Antibody recognition of a Paenibacillus sigma subunit

The target was RNA polymerase subunit sigma from Paenibacillus: MPDASNRSEHARVQSIVEQVQQGSTEAYSELIHIFQRRIYVYCHYLLGNNEEAEDAVQEVLVKGFYEIRRFRPGVSYSAWLYRIAYNHCMNVLKKRKRQRSIIQDYIFSYSSRIAGEVDHSDQIDQLLEQLKPEEKHILILKVIEQYTFDEMEAITGIRNVTLRKKYERIRKKLSSTKQKGGILHARSYGTTK

The starting antibody Fv, with heavy (HC) and light (LC) chains each numbered sequentially, was: VH: EVQLQQSGGELAKPGASVKMSCKSSGYTYTLFSEHWAKQAAGAGLEWIGYIYPYFGLAAYNAAFKGKATLAADKSSSTAYMAAAALTSEDSAVYYCARYSYDVLPYWGQGTTLTVSS VL: DVLMTQAPLTLPVSLGDQASISCRSSQAVLDSHGDDLLEWYLQKPGQSPALLIYKAFNRASGVPDRFSGSGSGTDFTLKISRVEAEDLGVYYCFQDYHVPFTFGGGTKLEIK

Modelled complex:
Amino acid sequence: MPDASNRSEHARVQSIVEQVQQGSTEAYSELIHIFQRRIYVYCHYLLGNNEEAEDAVQEVLVKGFYEIRRFRPGVSYSAWLYRIAYNHCMNVLKKRKRQRSIIQDYIFSYSSRIAGEVDHSDQIDQLLEQLKPEEKHILILKVIEQYTFDEMEAITGIRNVTLRKKYERIRKKLSSTKQKGGILHARSYGTTK
Amino acid sequence: EVQLQQSGGELAKPGASVKMSCKSSGYTYTLFSEHWAKQAAGAGLEWIGYIYPYFGLAAYNAAFKGKATLAADKSSSTAYMAAAALTSEDSAVYYCARYSYDVLPYWGQGTTLTVSS
Amino acid sequence: DVLMTQAPLTLPVSLGDQASISCRSSQAVLDSHGDDLLEWYLQKPGQSPALLIYKAFNRASGVPDRFSGSGSGTDFTLKISRVEAEDLGVYYCFQDYHVPFTFGGGTKLEIK
């Protein structure tokens, strides 16, 4: 069953988007307020660097503003905005791949910070390092951001069926590591206290 | 470290206008919204509105719409609040604050406005 | 507009006492990620407000662990486990989920 607070926020966001599309551009400030931190956290998980994540969130929100008239209500505005963020972060990561040493330092630092939200161990860092950037992205969207696979398809451009298969492979990879090393159970992010 | 420096106190006559400033240092000025709040003598805090400097976009509490106008100058990292048609009810301390990731962690020292009777 | 109602309006304490301040919102301030967009600020005499707690539970950087926030939905509480002289002042809750954003009326923490 859909979460009532998600449906209420979705309707609120869609109403604001329509106001901006109709020329009430001041209303975009409400979308910035809703999404700025969420986009920052998303980009920070992918990029592992505060300055790059801040640059990314500004670029995403700017593009979201100037391209808002292109938004069509076949997907949620949040999914559309995260698609912009995904594309931006992938471009940043591709640029880093040509500068391999910098990328490795950021990925290691990011993994250590993620492990800090769970029982701390080097085994958790090793677990997250086994994941490719795409696999981290899928895990973040599904577990932390709690998107459905349909929403993730809109964000990533990867088909729902493929996302389900990739997610199952990630789960199996994490379970296999737990069996080998006695690693602490992975915990779901975004659970209520 | 982020610092907010507000302009000095103002003494104004009824019906006049004032413009007060809030200068930021220590952060990329345009990334975050700047908020304004009013505190009349012996009273609590009342939120006036915010502005996003990069976009020049503002939102207002309805109680201050038409009374207050927010603006930003990106080149000097300075935000402004103008207030028009002043009455004694506008006498208060006015604070600016920088919004950073869902909170207002940085506040200016306040600007005291006194509207004479 | 979301009305934020604080209680008590004045809280006299002795140093070392526990203090408890409530804030009730007229509407839920819970976002789609499960975060309550509710903050606590302290305004010490002659000073600007300072952030203590964000998202109902999280202490801001440099805030002592004697401060804790709790609650969800519409009912929130700030607790101070052992009041110190530097804790005296007016405490405000603030919601930044619904525009216009709104402060509570304040709770003055003072010495008996």
């Amino acid at each position: 069953m859909p979460d009532a607070s998600n449906r209420s926020e979705h309707a609120r966001v869609q109403s604001i988007v329509e106001q901006v599309q109709q020329g009430s551009t001041e209303a975009y400030s409400e979308l910035i307020h809703i999404f700025q931190r969420r986009i920052y956290v998303y980009c920070h998980y992918l990029l592992g660097n505060n300055e790059e994540a801040e640059d990314a969130v500004q670029e995403v929100l700017v593009k979201g503003f100037y391209e808002i008239r292109r938004f069509r209500p076949g997907v949620s505005y949040s999914a559309w905005l995260y698609r912009i963020a995904y594309n931006h972060c992938m471009n940043v990561l591709k640029k880093r791949k040509r500068q391999r040493s910098i990328i490795q330092d950021y990925i290691f630092s990011y993994s250590s910070r993620i492990a800090g939200e769970v029982d701390h161990s080097d085994q958790i860092d090793q677990l997250l390092e086994q994941l490719k950037p795409e696999e981290k992205h899928i895990l973040i969207l599904k577990v932390i951001e709690q998107y459905t696979f349909d929403e993730m398809e809109a964000i990533t451009g990867i088909r729902n069926v493929t996302l389900r298969k990739k997610y199952e492979r990630i789960r199996k990879k994490l379970s296999s590591t737990k069996q080998k090393g006695g690693i602490l159970h992975a915990r779901s992010y975004g659970t209520t206290k | 470290e982020v610092q907010l420096q507000q302009s000095g106190g103002e003494l104004a006559k009824p019906g006049a206008s004032v413009k007060m400033s809030c200068k930021s240092s220590g952060y990329t000025y345009t990334l975050f919204s700047e908020h304004w709040a009013k505190q009349a003598a012996g009273a609590g805090l009342e939120w006036i509105g915010y502005i996003y400097p990069y976009f020049g976009l503002a939102a207002y509490n309805a109680a201050f719409k038409g009374k207050a106008t927010l603006a930003a100058d990106k080149s000097s990292s300075t935000a402004y609040m103008a207030a028009a048609a002043l009455t004694s009810e506008d006498s208060a301390v006015y604070y600016c604050a920088r919004y950073s990731y869902d909170v207002l962690p940085y506040w200016g020292q306040g600007t005291t406005l006194t509207v004479s009777s | 507009d979301v009305l934020m109602t604080q209680a008590p309006l004045t809280l006299p304490v002795s140093l070392g006492d526990q203090a408890s301040i409530s804030c009730r919102s007229s509407q839920a301030v819970l976002d789609s990620h499960g975060d309550d967009l509710l903050e606590w600020y302290l305004q010490k005499p002659g000073q600007s407000p300072a952030l203590l707690i964000y998202k109902a539970f999280n202490r801001a950087s440099g805030v002592p662990d004697r401060f804790s926030g709790s609650g969800s939905g519409t009912d929130f509480t700030l607790k101070i486990s052992r009041v110190e002289a530097e804790d005296l002042g007016v405490y405000y809750c603030f919601q930044d989920y619904h525009v216009p954003f709104t402060f509570g009326g304040g709770t003055k923490l003072e010495i008996k």

All structures were computer models, and effects on binding were predicted from them rather than measured.

The first step paired HC F55V with HC A58K, both in CDR-H2, and produced a large predicted loss. HC F55 had rested against a hydrophobic patch formed by target Y28, I32, L61, V62 and F65, while HC A58 only grazed target E26 and S29. The variant could not be placed reliably. Valine may have been too small to cover the patch, though the lysine could also have interfered. The starting design remained the template, the best design so far.

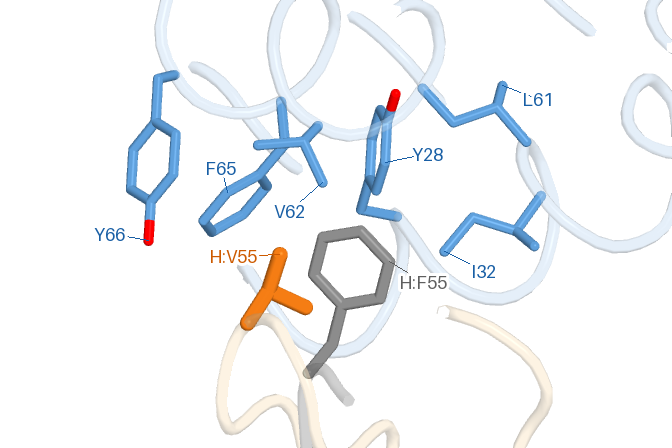
HC F55V with target Y28, I32, L61, V62 and F65; close-ups show the old side chain in gray, the new one in orange and target residues in blue. Here and below, any dashes link polar atoms that lie close in one sampled model; the description keeps to bonds found in a majority of the models.

The second step, LC D31N in CDR-L1, outperformed the template in silico. The aspartate had formed a salt bridge with target R38. The similarly sized but neutral asparagine lacked that bridge and hydrogen-bonded through its backbone to target S5. These contacts did not readily explain the gain, although a salt bridge can be worth little once the cost of shedding water is paid. This variant became the template.

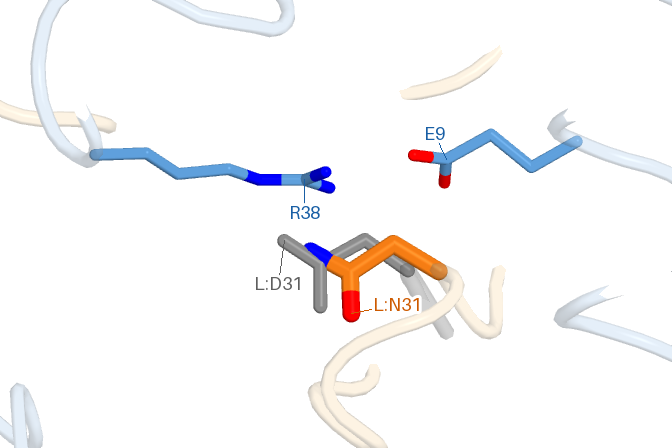
LC D31N with target E9 and R38.

Step three combined HC L31W, LC S32I and LC V99P, for a large predicted loss. In CDR-H1, the tryptophan kept the leucine's contacts and added target D55. In CDR-L1, isoleucine, lacking a hydroxyl, gave up the serine's hydrogen bonds to target E9 and R38. In CDR-L3, proline loosened the contact with target E30. The antibody also shifted, and LC H33 traded its hydrogen bond to target E145 for one to R38. A nonpolar group between charged residues was a plausible liability, but no edit was isolated.

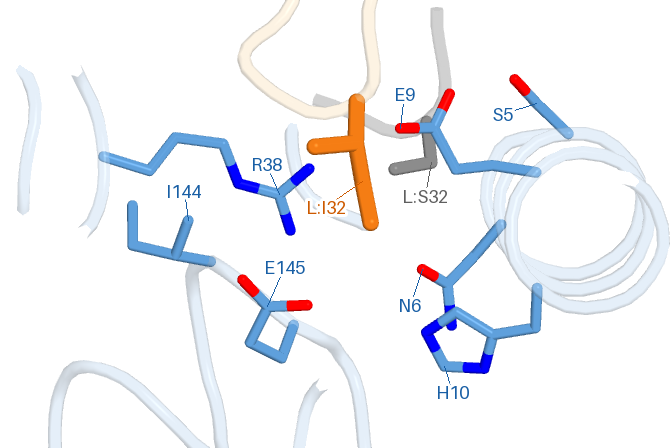
LC S32I with target N6, E9, R38 and E145.

Next came LC F101T in CDR-L3, which underperformed the template in silico by a wide margin. The phenylalanine had lain against target H33, which the short threonine scarcely reached. HC Y50, LC D96 and LC V99 made new contacts with that histidine, but HC Y50 lost its packing and a hydrogen bond at target S29. The ring therefore seemed both to cover the histidine and to hold neighboring side chains in place.

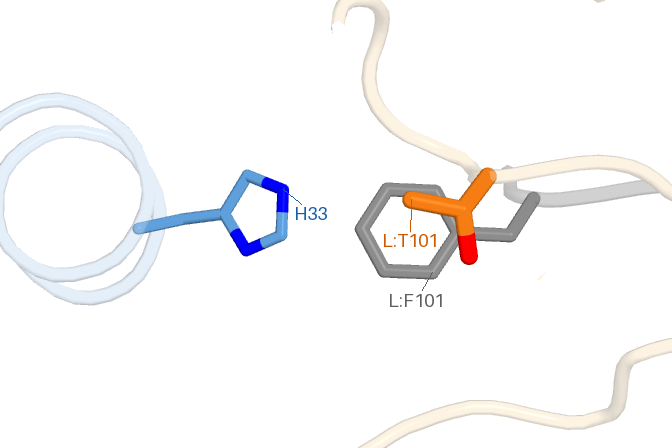
LC F101T with target H33.

In step five, HC A59R and HC Y99F together brought a large predicted loss. The alanine, in CDR-H2, had just brushed target S29, and the tyrosine, in CDR-H3, had leaned on target H33. No dependable model of the complex emerged, leaving it unclear whether the bulky arginine or the missing hydroxyl was responsible.

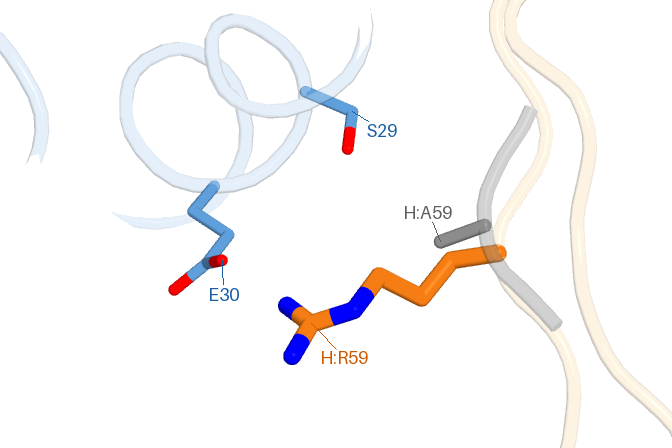
HC A59R with target S29 and E30.

Step six, HC Y101H in CDR-H3, left predicted binding essentially unchanged. The tyrosine had packed against target R37 and Y40. The smaller, more polar histidine gave up Y40 but contacted and hydrogen-bonded to both R37 and target E117. The new polar contacts apparently just offset the lost aromatic one, and the template was kept.

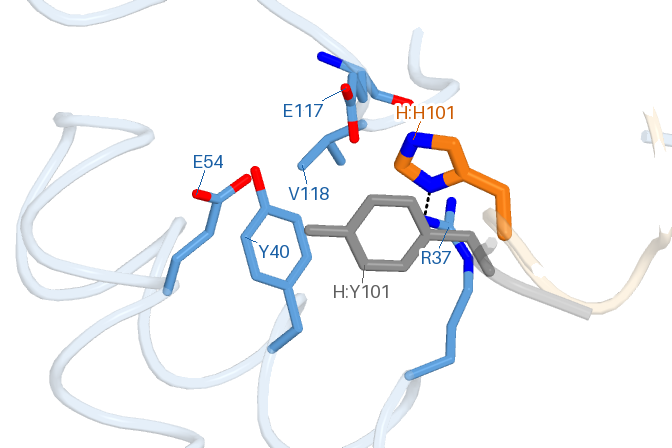
HC Y101H with target R37, Y40 and E117.

A seventh step joined HC A58P, HC Y101F and LC L30Q, and the predicted loss was large. The proline pressed closer to target E26 than alanine had. The phenylalanine kept target Y40 but exchanged R37 for Q36, and the glutamine in CDR-L1 largely lost the leucine's contact with target S5. Elsewhere, HC F55 lost target L61, HC L31 lost target V57, and HC Y50 lost a hydrogen bond to target S29. Proline may have strained CDR-H2, though the other edits could also have contributed.

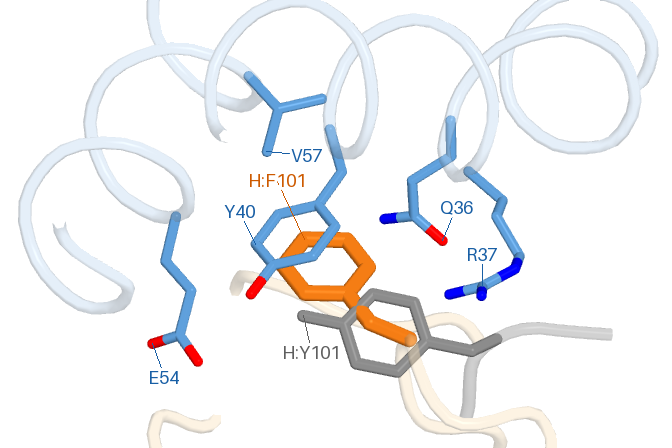
HC Y101F with target Q36, R37 and Y40.

With HC Y99I and LC R59M, step eight heavily underperformed the template in silico. Isoleucine failed to keep the tyrosine's contact with target H33, while LC position 59, in CDR-L2, had no lasting target contact before or after. The antibody moved, separating HC L31 from target V57 and HC F32 from target Q36. The lost ring was the likelier cause, although an indirect effect of the methionine remained possible.

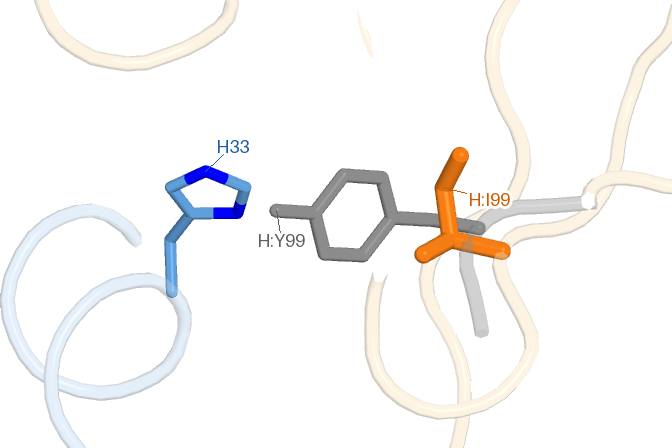
HC Y99I with target H33.

The ninth step, LC S32T, gave a predicted loss. Threonine retained the packing against target N6 and E9 and the side-chain hydrogen bonds to E9 and R38, but the backbone hydrogen bond to E9 disappeared. Isoleucine had lacked that bond too, suggesting that branching close to the backbone kept the loop from seating properly.

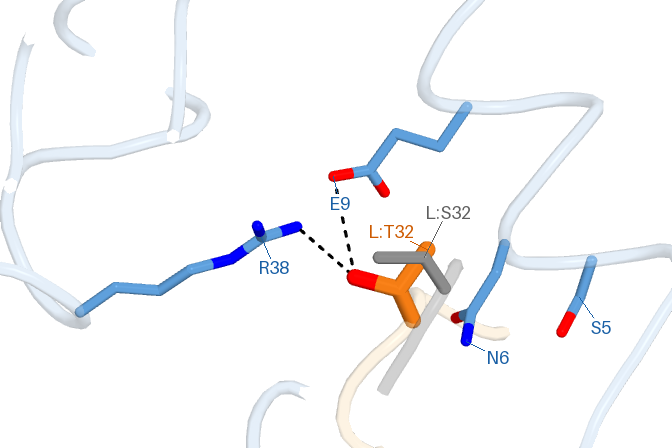
LC S32T with target N6, E9 and R38.

HC L31Y and LC K55Q made up step ten and led to a large predicted loss. The tyrosine preserved the backbone hydrogen bond to target Q36 and the contact with Q58, but lost E54 and V57. In CDR-L2, glutamine removed a positive charge near target R37 and hardly touched that residue. Since this should have eased repulsion, suspicion fell on the tyrosine. Like tryptophan earlier, it may have been too bulky, although neither was tested alone.

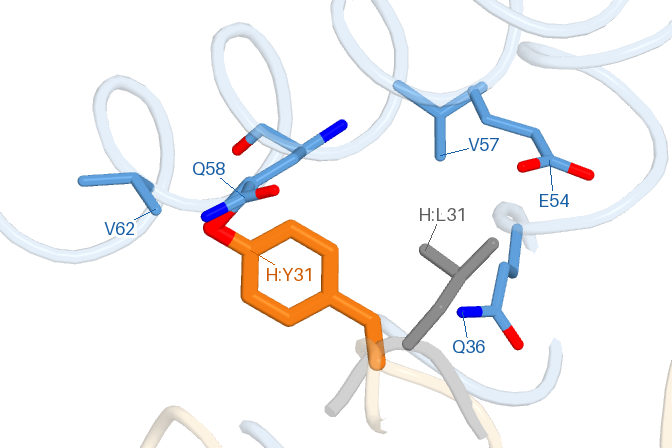
HC L31Y with target Q36, E54, V57 and Q58.

Step eleven introduced HC Y52W and LC G34V, and this pair fell far below the template in silico. The CDR-H2 tyrosine had fitted against target S29 and I32 and hydrogen-bonded to the backbone of target H33. The CDR-L1 glycine had made a backbone hydrogen bond to target R187. The variant's placement was too uncertain to interpret. A larger ring or a less flexible loop could each have spoiled the fit.

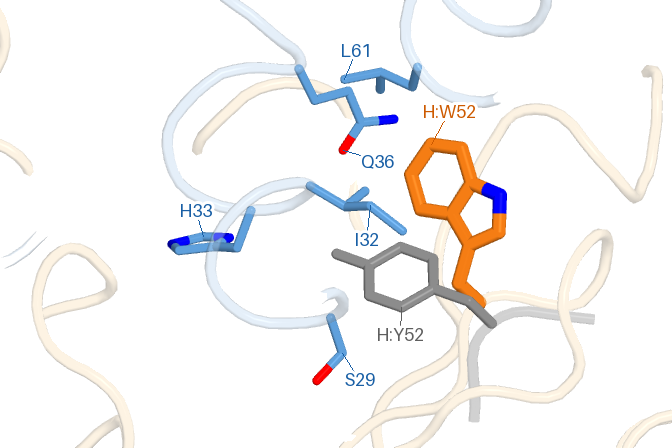
HC Y52W with target S29, I32 and H33.

In step twelve, HC L31M with HC Y54F yielded a predicted gain. Methionine kept the backbone hydrogen bond to target Q36 and the contact with Q58, and reached L61 in place of E54 and V57. The CDR-H2 phenylalanine added target Q58 to the tyrosine's contact with V62. HC Y29 gained a hydrogen bond to the backbone of target E54, while HC D102 drew away from target R37. A flexible chain and a ring without a hydroxyl plausibly suited the edge of the hydrophobic patch, but their contributions could not be separated. Both edits entered the template.

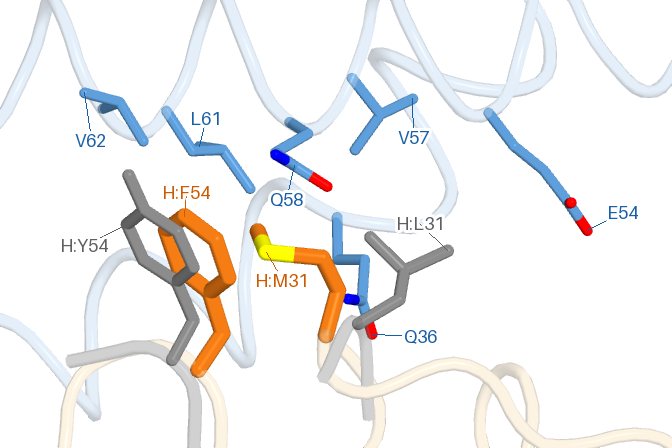
HC L31M and HC Y54F with target Q36, Q58, L61 and V62.

Step thirteen, comprising HC M31L, HC Y101H and LC H33Q, underperformed this template in silico. The restored leucine kept methionine's contacts and regained target V57. The histidine hydrogen-bonded to target R37 but lost Y40, this time without reaching E117. The CDR-L1 glutamine stayed against target R38 and added a hydrogen bond to E145. HC Y29 lost its bond to target E54 and HC F32 left target Q36, while HC Y50 and HC D102 gained contacts. This mixed picture did not single out a cause, and the edits were dropped.

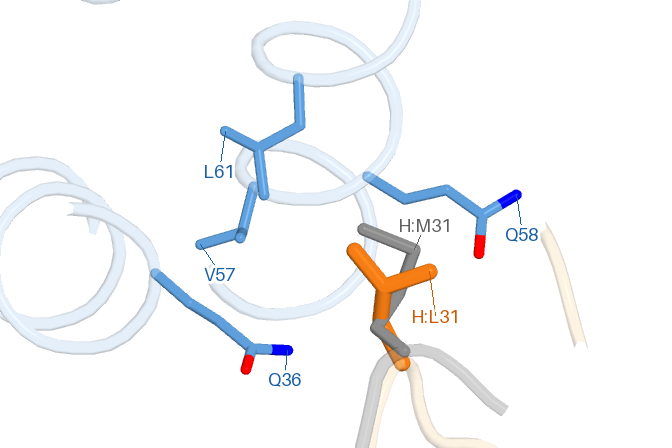
HC M31L with target Q36, V57, Q58 and L61.

Step fourteen combined HC T30K, LC H33Q and LC H98L, and the result was a predicted gain. The glutamine again lay against target R38 and hydrogen-bonded to E145. In CDR-L3, leucine settled against target R12, which histidine had only skimmed, perhaps using the arginine's nonpolar stem. The CDR-H1 lysine just reached target Q58, where threonine had made no lasting contact. HC Y29 took up target Q36 as HC F32 left it, and HC D102 returned to target R37, although HC Y27 and HC Y29 lost hydrogen bonds to target E54. The credit belonged to the set, and all three edits were kept.

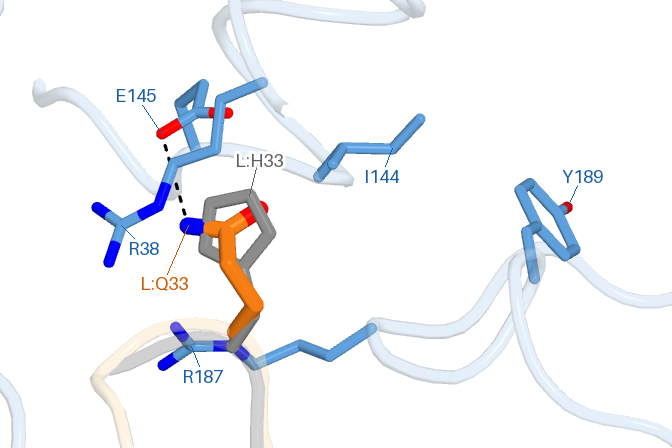
LC H33Q with target R38 and E145.

This variant was the best overall, with a confidently modelled interface and a large predicted gain over the start. It carried HC T30K, HC L31M, HC Y54F, LC D31N, LC H33Q and LC H98L: VH: EVQLQQSGGELAKPGASVKMSCKSSGYTYKMFSEHWAKQAAGAGLEWIGYIYPFFGLAAYNAAFKGKATLAADKSSSTAYMAAAALTSEDSAVYYCARYSYDVLPYWGQGTTLTVSS VL: DVLMTQAPLTLPVSLGDQASISCRSSQAVLNSQGDDLLEWYLQKPGQSPALLIYKAFNRASGVPDRFSGSGSGTDFTLKISRVEAEDLGVYYCFQDYLVPFTFGGGTKLEIK

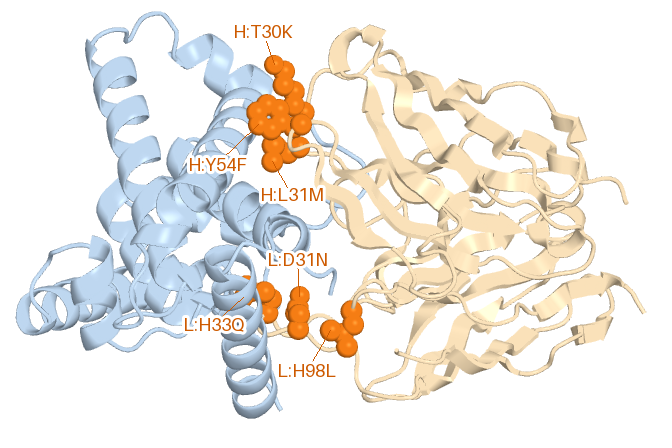
The whole final complex, with the target in pale blue, the binder in pale orange and side chains that differ from the start as orange spheres.

The predictions favored hydrophobic cover for the target's helical patch of Y28, I32, L61, V62 and F65, centered on HC F55 and flanked by HC M31, Y52, F54 and L57. They also favored aromatic rings against target H33, most clearly at LC 101 and probably at HC 99, with HC Y50 holding target S29. Near target E9, R38 and E145, they favored neutral polar side chains: serine at LC 32, asparagine at LC 31 and, less certainly, glutamine at LC 33. In the best model, target R37 paired with HC D102 and target R12 met LC L98, while HC 101 had earlier accepted either tyrosine or histidine.

The predictions argued most directly against branching at LC 32 and replacing the ring at LC 101 with a small side chain. On the weaker evidence of combined edits, they also disfavored aromatic residues at HC 31, a smaller side chain at HC 55, and added bulk at HC 52, 58 and 59 or LC 34.